A tyrosine on a helix, flanked by a phenylalanine, an aspartate and an arginine, was the landmark of the site that this nanobody approached on OLC1v1004975C1, a protein from Oldenlandia corymbosa var. corymbosa. Nothing was measured in a lab: the structures were predictions, and each effect was called from a model's assessment of the interface.

Target sequence, possibly one domain of the protein: MDRLHNSSSKPPSESARQKRPIVYDTTDAINYMREVRDTYLDQREKYDEFIVLMRAYKDKRVDDLGVIAGLKKLFVGNRNLLLGFNKFLPQGYEITVDDEEEGNPNEKIRESELALGFVEKIKKRFESNNHVCNSFLHHLDAYKHGRMSFDEVYREVASLFKDHPDLLSEFTNIF

Starting nanobody: EVQLVESGGGLVQAGGSLRLSCVASGITLSNRNMAWYRQPPGNERDWVATILPTQIIYADSVKGRFTVSRDNAKNTLYLQMNSLEPEDTATYYCWDFNNYIWGQGTLVTVSS

Numbering runs sequentially along each chain, without an antibody scheme, and all mutations were in the nanobody. The landmark tyrosine was the target's Y154, met by the nanobody's W47, T50 and I57. Nearby, the nanobody's Y37, W95 and W102 gathered around target P165, while CDR3 lay along the target helix running from there to N173. Each mutant was built on the working design, the best one so far, and compared with it.

The first mutant was L52D/F97L. In CDR2, L52 had only grazed target F150 and T172, while F97 in CDR3 had rested against L168, S169 and T172. The pair underperformed badly in silico and was dropped. The model could not place the nanobody with confidence, so there were no new contacts to read. A carboxylate may have been costly beside the nonpolar F150, or leucine may have fitted the helix poorly, but the effects could not be separated.

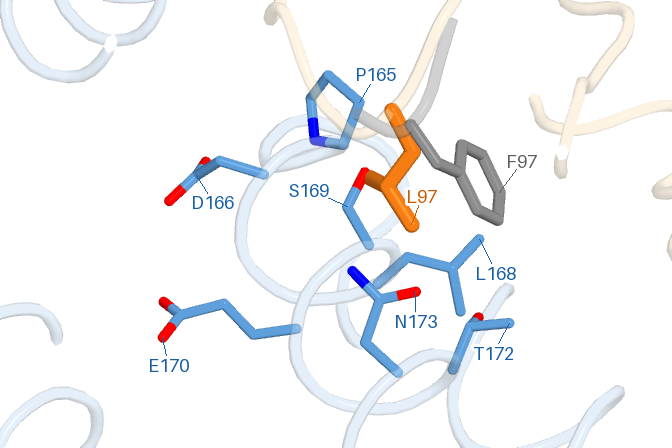
F97L overlaid on the earlier pose near target L168, S169 and T172, with the old side chain gray, the new one orange and target residues blue. In every panel, a dashed line is a polar contact in that particular model; the text follows the consensus of the predictions, so the two can differ.

I57K/Y100N changed both flanks of the interface. I57 in CDR2 had lain across target F150, D151 and Y154, and Y100 in CDR3 against D166 and S169. This mutant was predicted to diminish binding sharply and was discarded. No reliable pose emerged. Both mutations traded a largely nonpolar side chain for a polar one, which probably sacrificed packing.

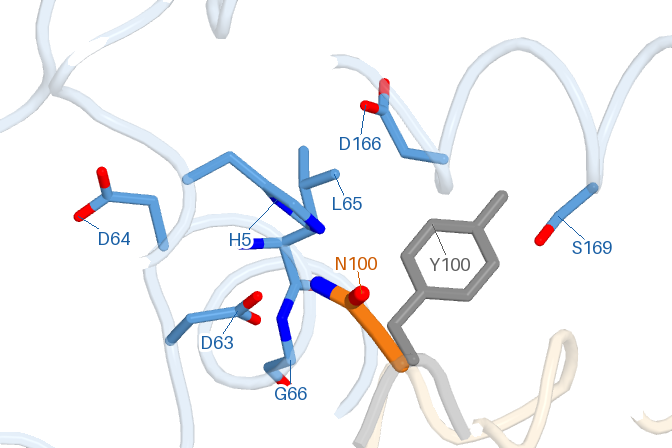
Y100N overlaid on the earlier pose, with target D166, S169 and D63 to G66.

W95Q/Y100H replaced two large aromatics in CDR3. W95 had covered target P165 and hydrogen-bonded to S169, next to where Y100 met D166 and S169. A large reduction in affinity was expected, and the starting design stayed. The complex had no dependable arrangement. Glutamine can still donate a hydrogen bond, but it lacks the broad face that tryptophan offers a proline ring, which may explain part of the loss.

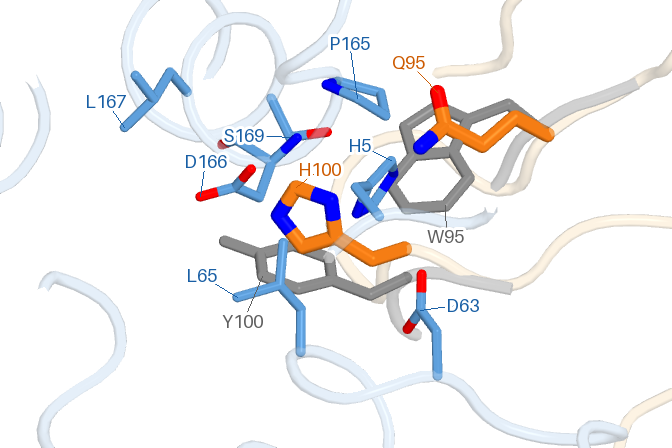
W95Q/Y100H overlaid on the earlier pose beside target P165, D166 and S169.

N99G removed a CDR3 side chain that had made no lasting contact with the target. It performed about the same in silico and was not kept. The pose shifted, but glycine found no partner either, suggesting that this side chain contributed little.

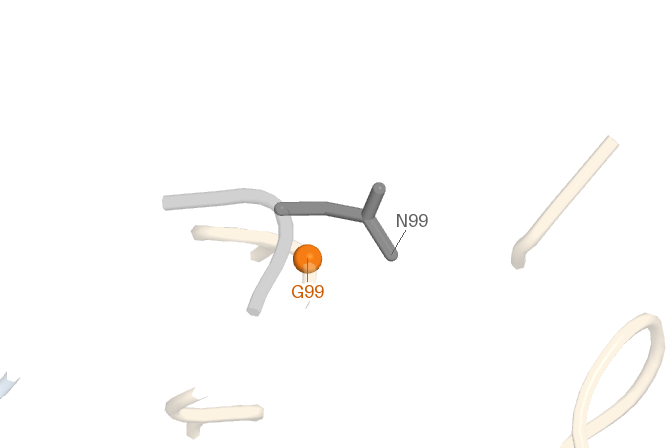
N99G, with no target residue near enough to be drawn.

In Y58D/N98H, both old residues had been at the fringe: Y58 in CDR2 brushed target R155, and N98 in CDR3 brushed N173. The mutant was predicted to boost binding and became the working design. D58 formed a salt bridge and a backbone hydrogen bond with R155, while H98 leaned on the target's D98 and hydrogen-bonded to it. An acid was a natural partner for the arginine, which already paired with the nanobody's D60, though either mutation could have supplied the gain.

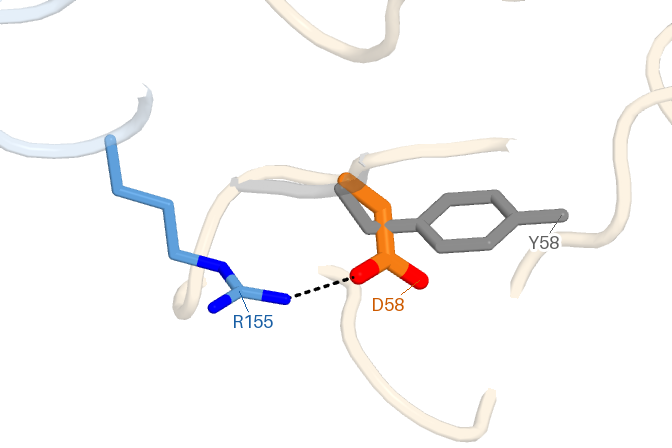
Y58D beside target R155, with the old nanobody overlaid on the new pose.

N33L altered a CDR1 residue that had sat against target T172 and hydrogen-bonded to N173. On its own, this mutation was expected to reduce affinity severely, so the asparagine stayed. The model settled on no trustworthy pose. Leucine is close to asparagine in size but has no side-chain donor or acceptor, so the polar link to N173 was probably important.

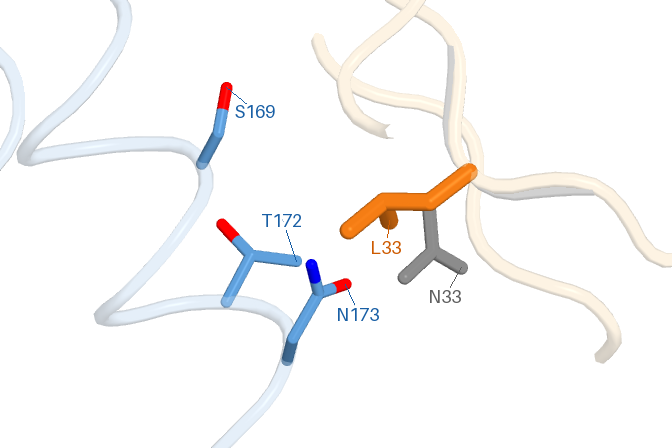
N33L overlaid on the earlier pose near target S169, T172 and N173.

T50V/D58E combined two conservative mutations in CDR2. T50 had both packed against and hydrogen-bonded to target Y154, and D58 had held R155. The mutant underperformed by a wide margin in silico and was set aside. Its placement was too uncertain to show contacts. Valine kept threonine's shape without its hydroxyl, and glutamate kept the charge at a longer reach, so a lost hydrogen bond or a misplaced carboxylate could have been responsible.

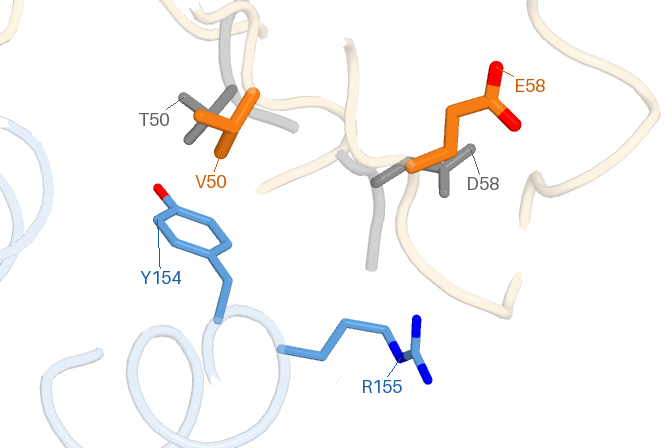
T50V/D58E beside target Y154 and R155.

Q55R lengthened a CDR2 residue that had just reached target F150 and D151. Predicted binding was essentially unchanged, and the mutation was not adopted here. In a shifted pose, R55 lay against F150 and formed a salt bridge with D151. The nanobody's V2 also met target V52, its R32 paired with E49, and the F97 backbone hydrogen-bonded to N173. These favorable-looking contacts did not explain the flat result.

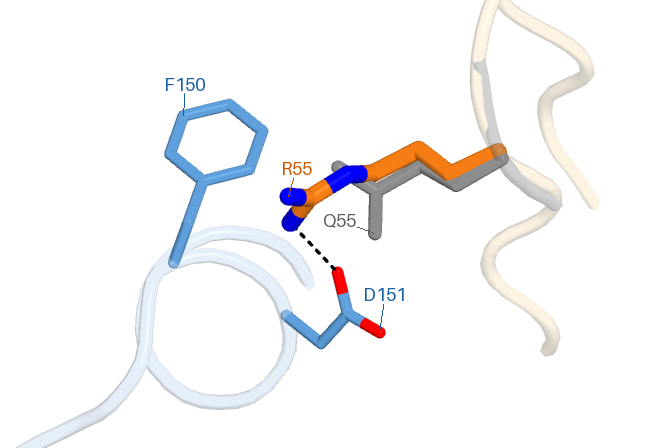
Q55R beside target F150 and D151, with the old nanobody overlaid on the new pose.

H98N/Y100E restored the original residue at 98 and put an acid at 100. H98 had engaged target D98, and Y100 by then lay against I68, K72 and D166. The combination was expected to reduce affinity and was not kept. The pose moved, N98 only skimmed N173, E100 sat against D166 and S169, and the nanobody's Y37 left P165. Repulsion between E100 and target D166 was a plausible cause, as was the loss of the histidine's contact.

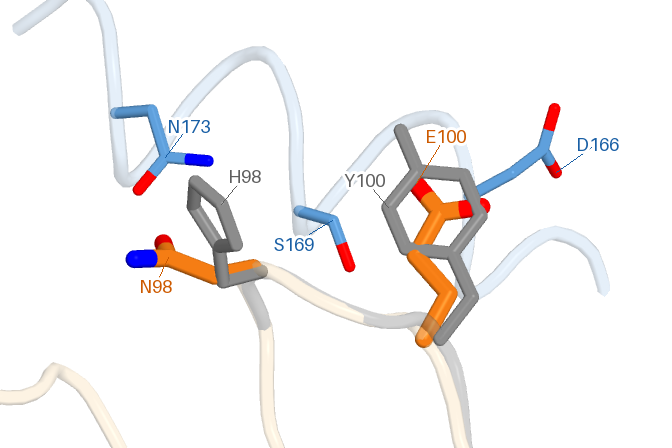
H98N/Y100E near target D166, S169 and N173, with the old nanobody overlaid on the new pose.

Q55M/F97K replaced the glutamine at the edge of target F150 and D151, along with the phenylalanine resting on S169 and T172. Binding was predicted to diminish greatly, and the working design stood. No convincing complex was obtained. Lysine may have been hard to bury against this uncharged patch of helix, although the methionine was not tested separately.

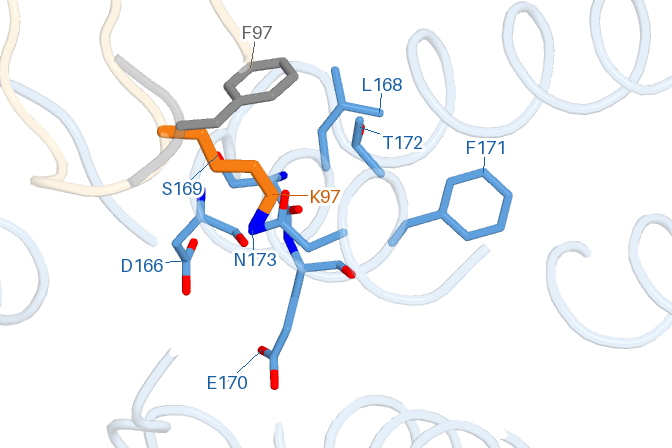
F97K overlaid on the earlier pose, along target residues D166 to N173.

Q55R/F97G changed the same positions, again starting from light contact with target F150 and D151 and from a ring against S169 and T172. It outperformed the working design in silico and replaced it. The pose shifted, with R55 bridging to target E49 and D151 and lying against V52 and F150, while G97 scarcely reached S169 and N173. Since Q55R alone had been neutral, removing the ring evidently mattered, perhaps by letting the nanobody settle where the arginine could reach both acids.

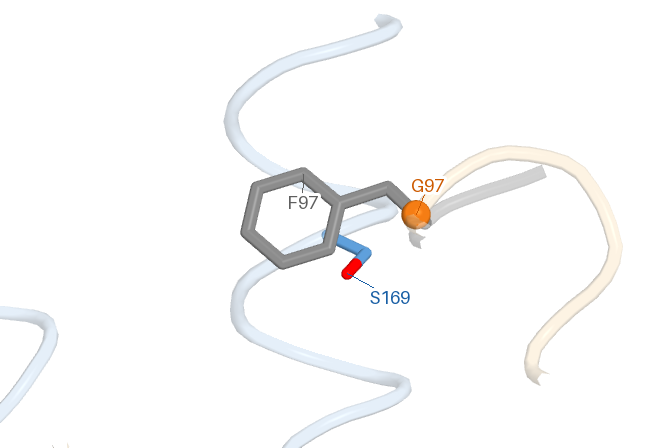
F97G beside target S169, with the old nanobody overlaid on the new pose.

R55S then shortened the side chain that had linked target E49, V52, F150 and D151. This was predicted to diminish binding, and R55 was retained. The pose moved, and serine made no persistent contact. The arginine therefore seemed to be useful in this background, probably through both its charge and its long aliphatic stem.

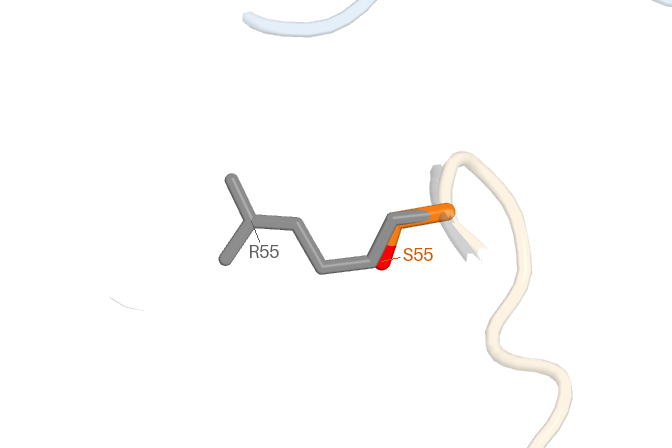
R55S, with the old nanobody overlaid on the new pose and no target residue near enough to be drawn.

N31S/Y100D changed a CDR1 residue that had grazed target D63 and the tyrosine that now lay against D166 and S169. A steep fall in affinity was expected, and neither mutation was kept. In the shifted pose, S31 had no regular partner and D100 hardly reached P165 and D166. The nanobody's W95 and G97 gained contacts with S169, but its N33 lost target N173, its Y37 lost P165, and its D46 lost a salt bridge to K162. As with glutamate, an acid beside target D166 may have unsettled this flank.

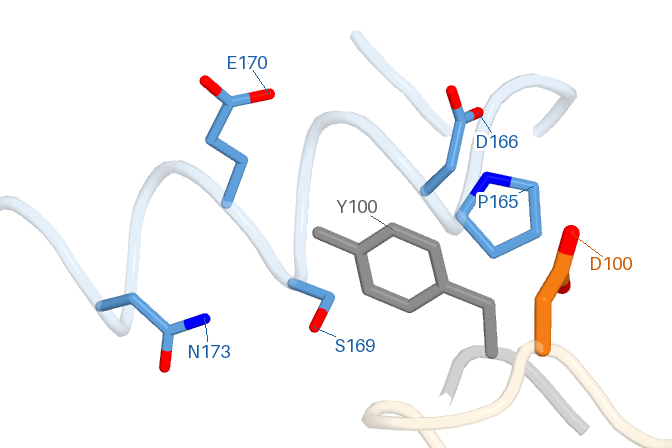
Y100D near target P165, D166 and S169.

I57K/Y100I replaced the isoleucine spanning target F150, D151, Y154 and R155, plus the tyrosine on D166 and S169. It underperformed heavily in silico and was discarded. The nanobody adopted a different pose altogether, with K57 against target K60 and hydrogen-bonded to the D59 backbone, and I100 among E49, L53, G70, K73 and L74. These contacts probably reflected loss of the original fit. Both mutants containing I57K had fared poorly, but both had also lost Y100.

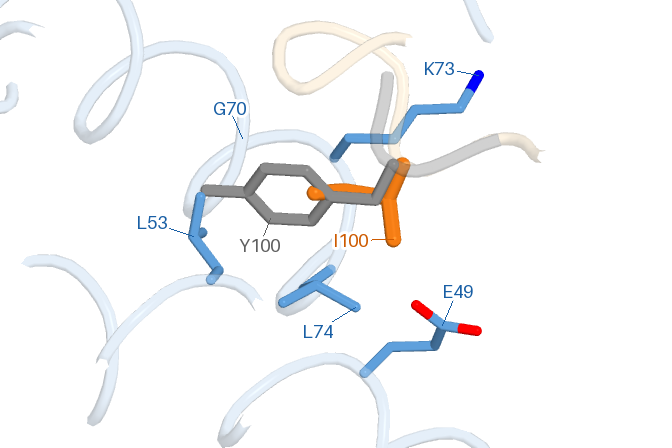
Y100I among target E49, L53, G70, K73 and L74, with the old nanobody overlaid on the new pose.

L52Y enlarged a CDR2 residue that had come to rest on target T172. The mutation was predicted to diminish binding drastically, so leucine remained. The model offered no credible placement. The space between target F150, Y154 and T172 may have been too tight for tyrosine. Together with the earlier aspartate mutant, this hinted at a preference for a medium-sized, nonpolar side chain.

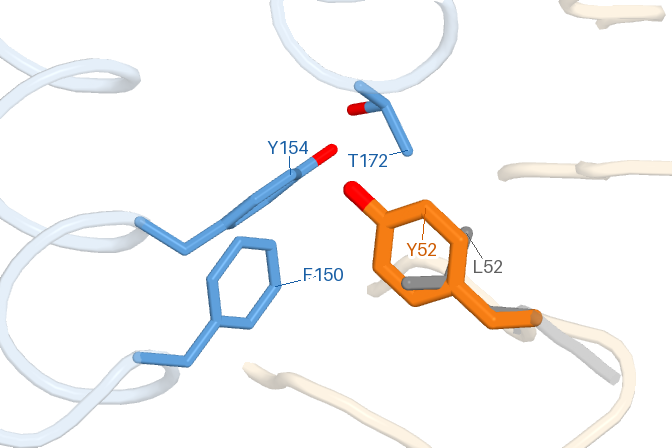
L52Y overlaid on the earlier pose among target F150, Y154 and T172.

T54S/R55H trimmed neighboring CDR2 residues. T54 had skirted target V52, L53, A56, R61 and V62, while R55 had paired with E49 and D151 and covered V52 and F150. The mutant was expected to reduce affinity and was passed over. S54 had no stable contact, and H55 made only a hydrogen bond to D151. Shorter and mostly uncharged, histidine was probably a weak substitute for arginine, though the missing threonine methyl may also have counted.

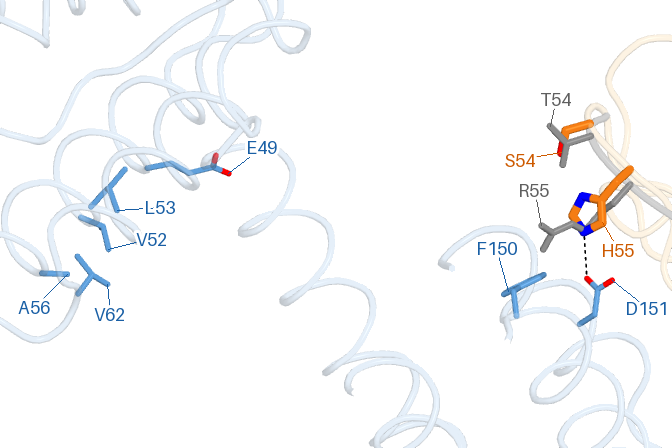
T54S/R55H near target E49, V52, L53, F150 and D151.

G97M put a side chain back where glycine had made only passing contact with target S169 and N173. It was expected to enhance affinity and became the working design. M97 lay against L168, S169 and T172 and made a backbone hydrogen bond to N173, while the nanobody's N33 gained packing against T172. With R55 present, glycine had outperformed phenylalanine in silico, and methionine now surpassed glycine. A flexible chain could plausibly fill this patch without the constraints of a rigid ring.

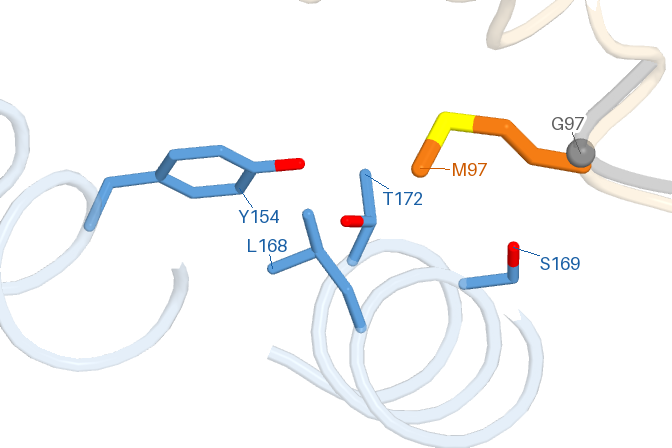
G97M beside target Y154, L168, S169 and T172.

That mutant was the best design overall. It differed from the start by Q55R/Y58D/F97M/N98H, outperformed it by a large margin in silico, and had a confidently predicted interface.

Final nanobody: EVQLVESGGGLVQAGGSLRLSCVASGITLSNRNMAWYRQPPGNERDWVATILPTRIIDADSVKGRFTVSRDNAKNTLYLQMNSLEPEDTATYYCWDMHNYIWGQGTLVTVSS

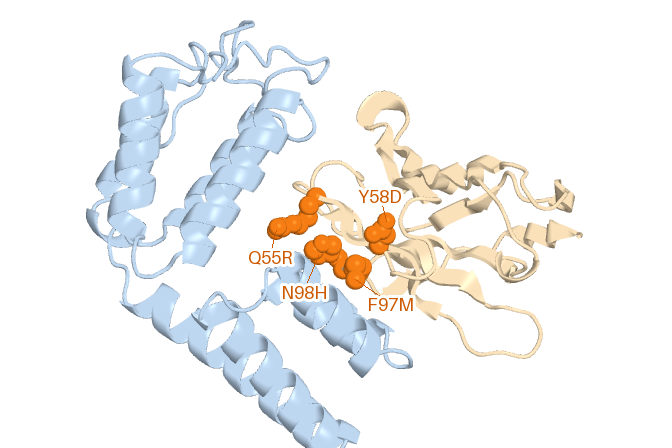
The final complex, with the target pale blue, the nanobody pale orange and the side chains that differ from the start as orange spheres.

The predictions favored a nanobody with a nonpolar and aromatic center and complementary charges at its edges. Target Y154 was held by the nanobody's W47, the hydroxyl-bearing T50 and the aliphatic I57, and target P165 by the aromatic Y37, W95 and W102. At the edges, the nanobody's D58 and D60 met target R155, and its D46 met K162. H98 arrived together with D58 but was not among the main final contacts, so its value remained uncertain.

The clearest preferences, each supported by a single mutation, were for a hydrogen-bonding asparagine at nanobody position 33 facing target N173, leucine at 52 against T172, a long, positive arginine at 55 reaching E49 and D151, and a flexible, nonpolar methionine at 97 along L168, S169 and T172. The predictions argued against leucine at 33, tyrosine at 52 and serine at 55. On evidence from paired mutations only, they also discouraged aspartate at 52, lysine at 57 or 97, changes to T50, D58 or W95, and replacing Y100, including with an acid next to target D166.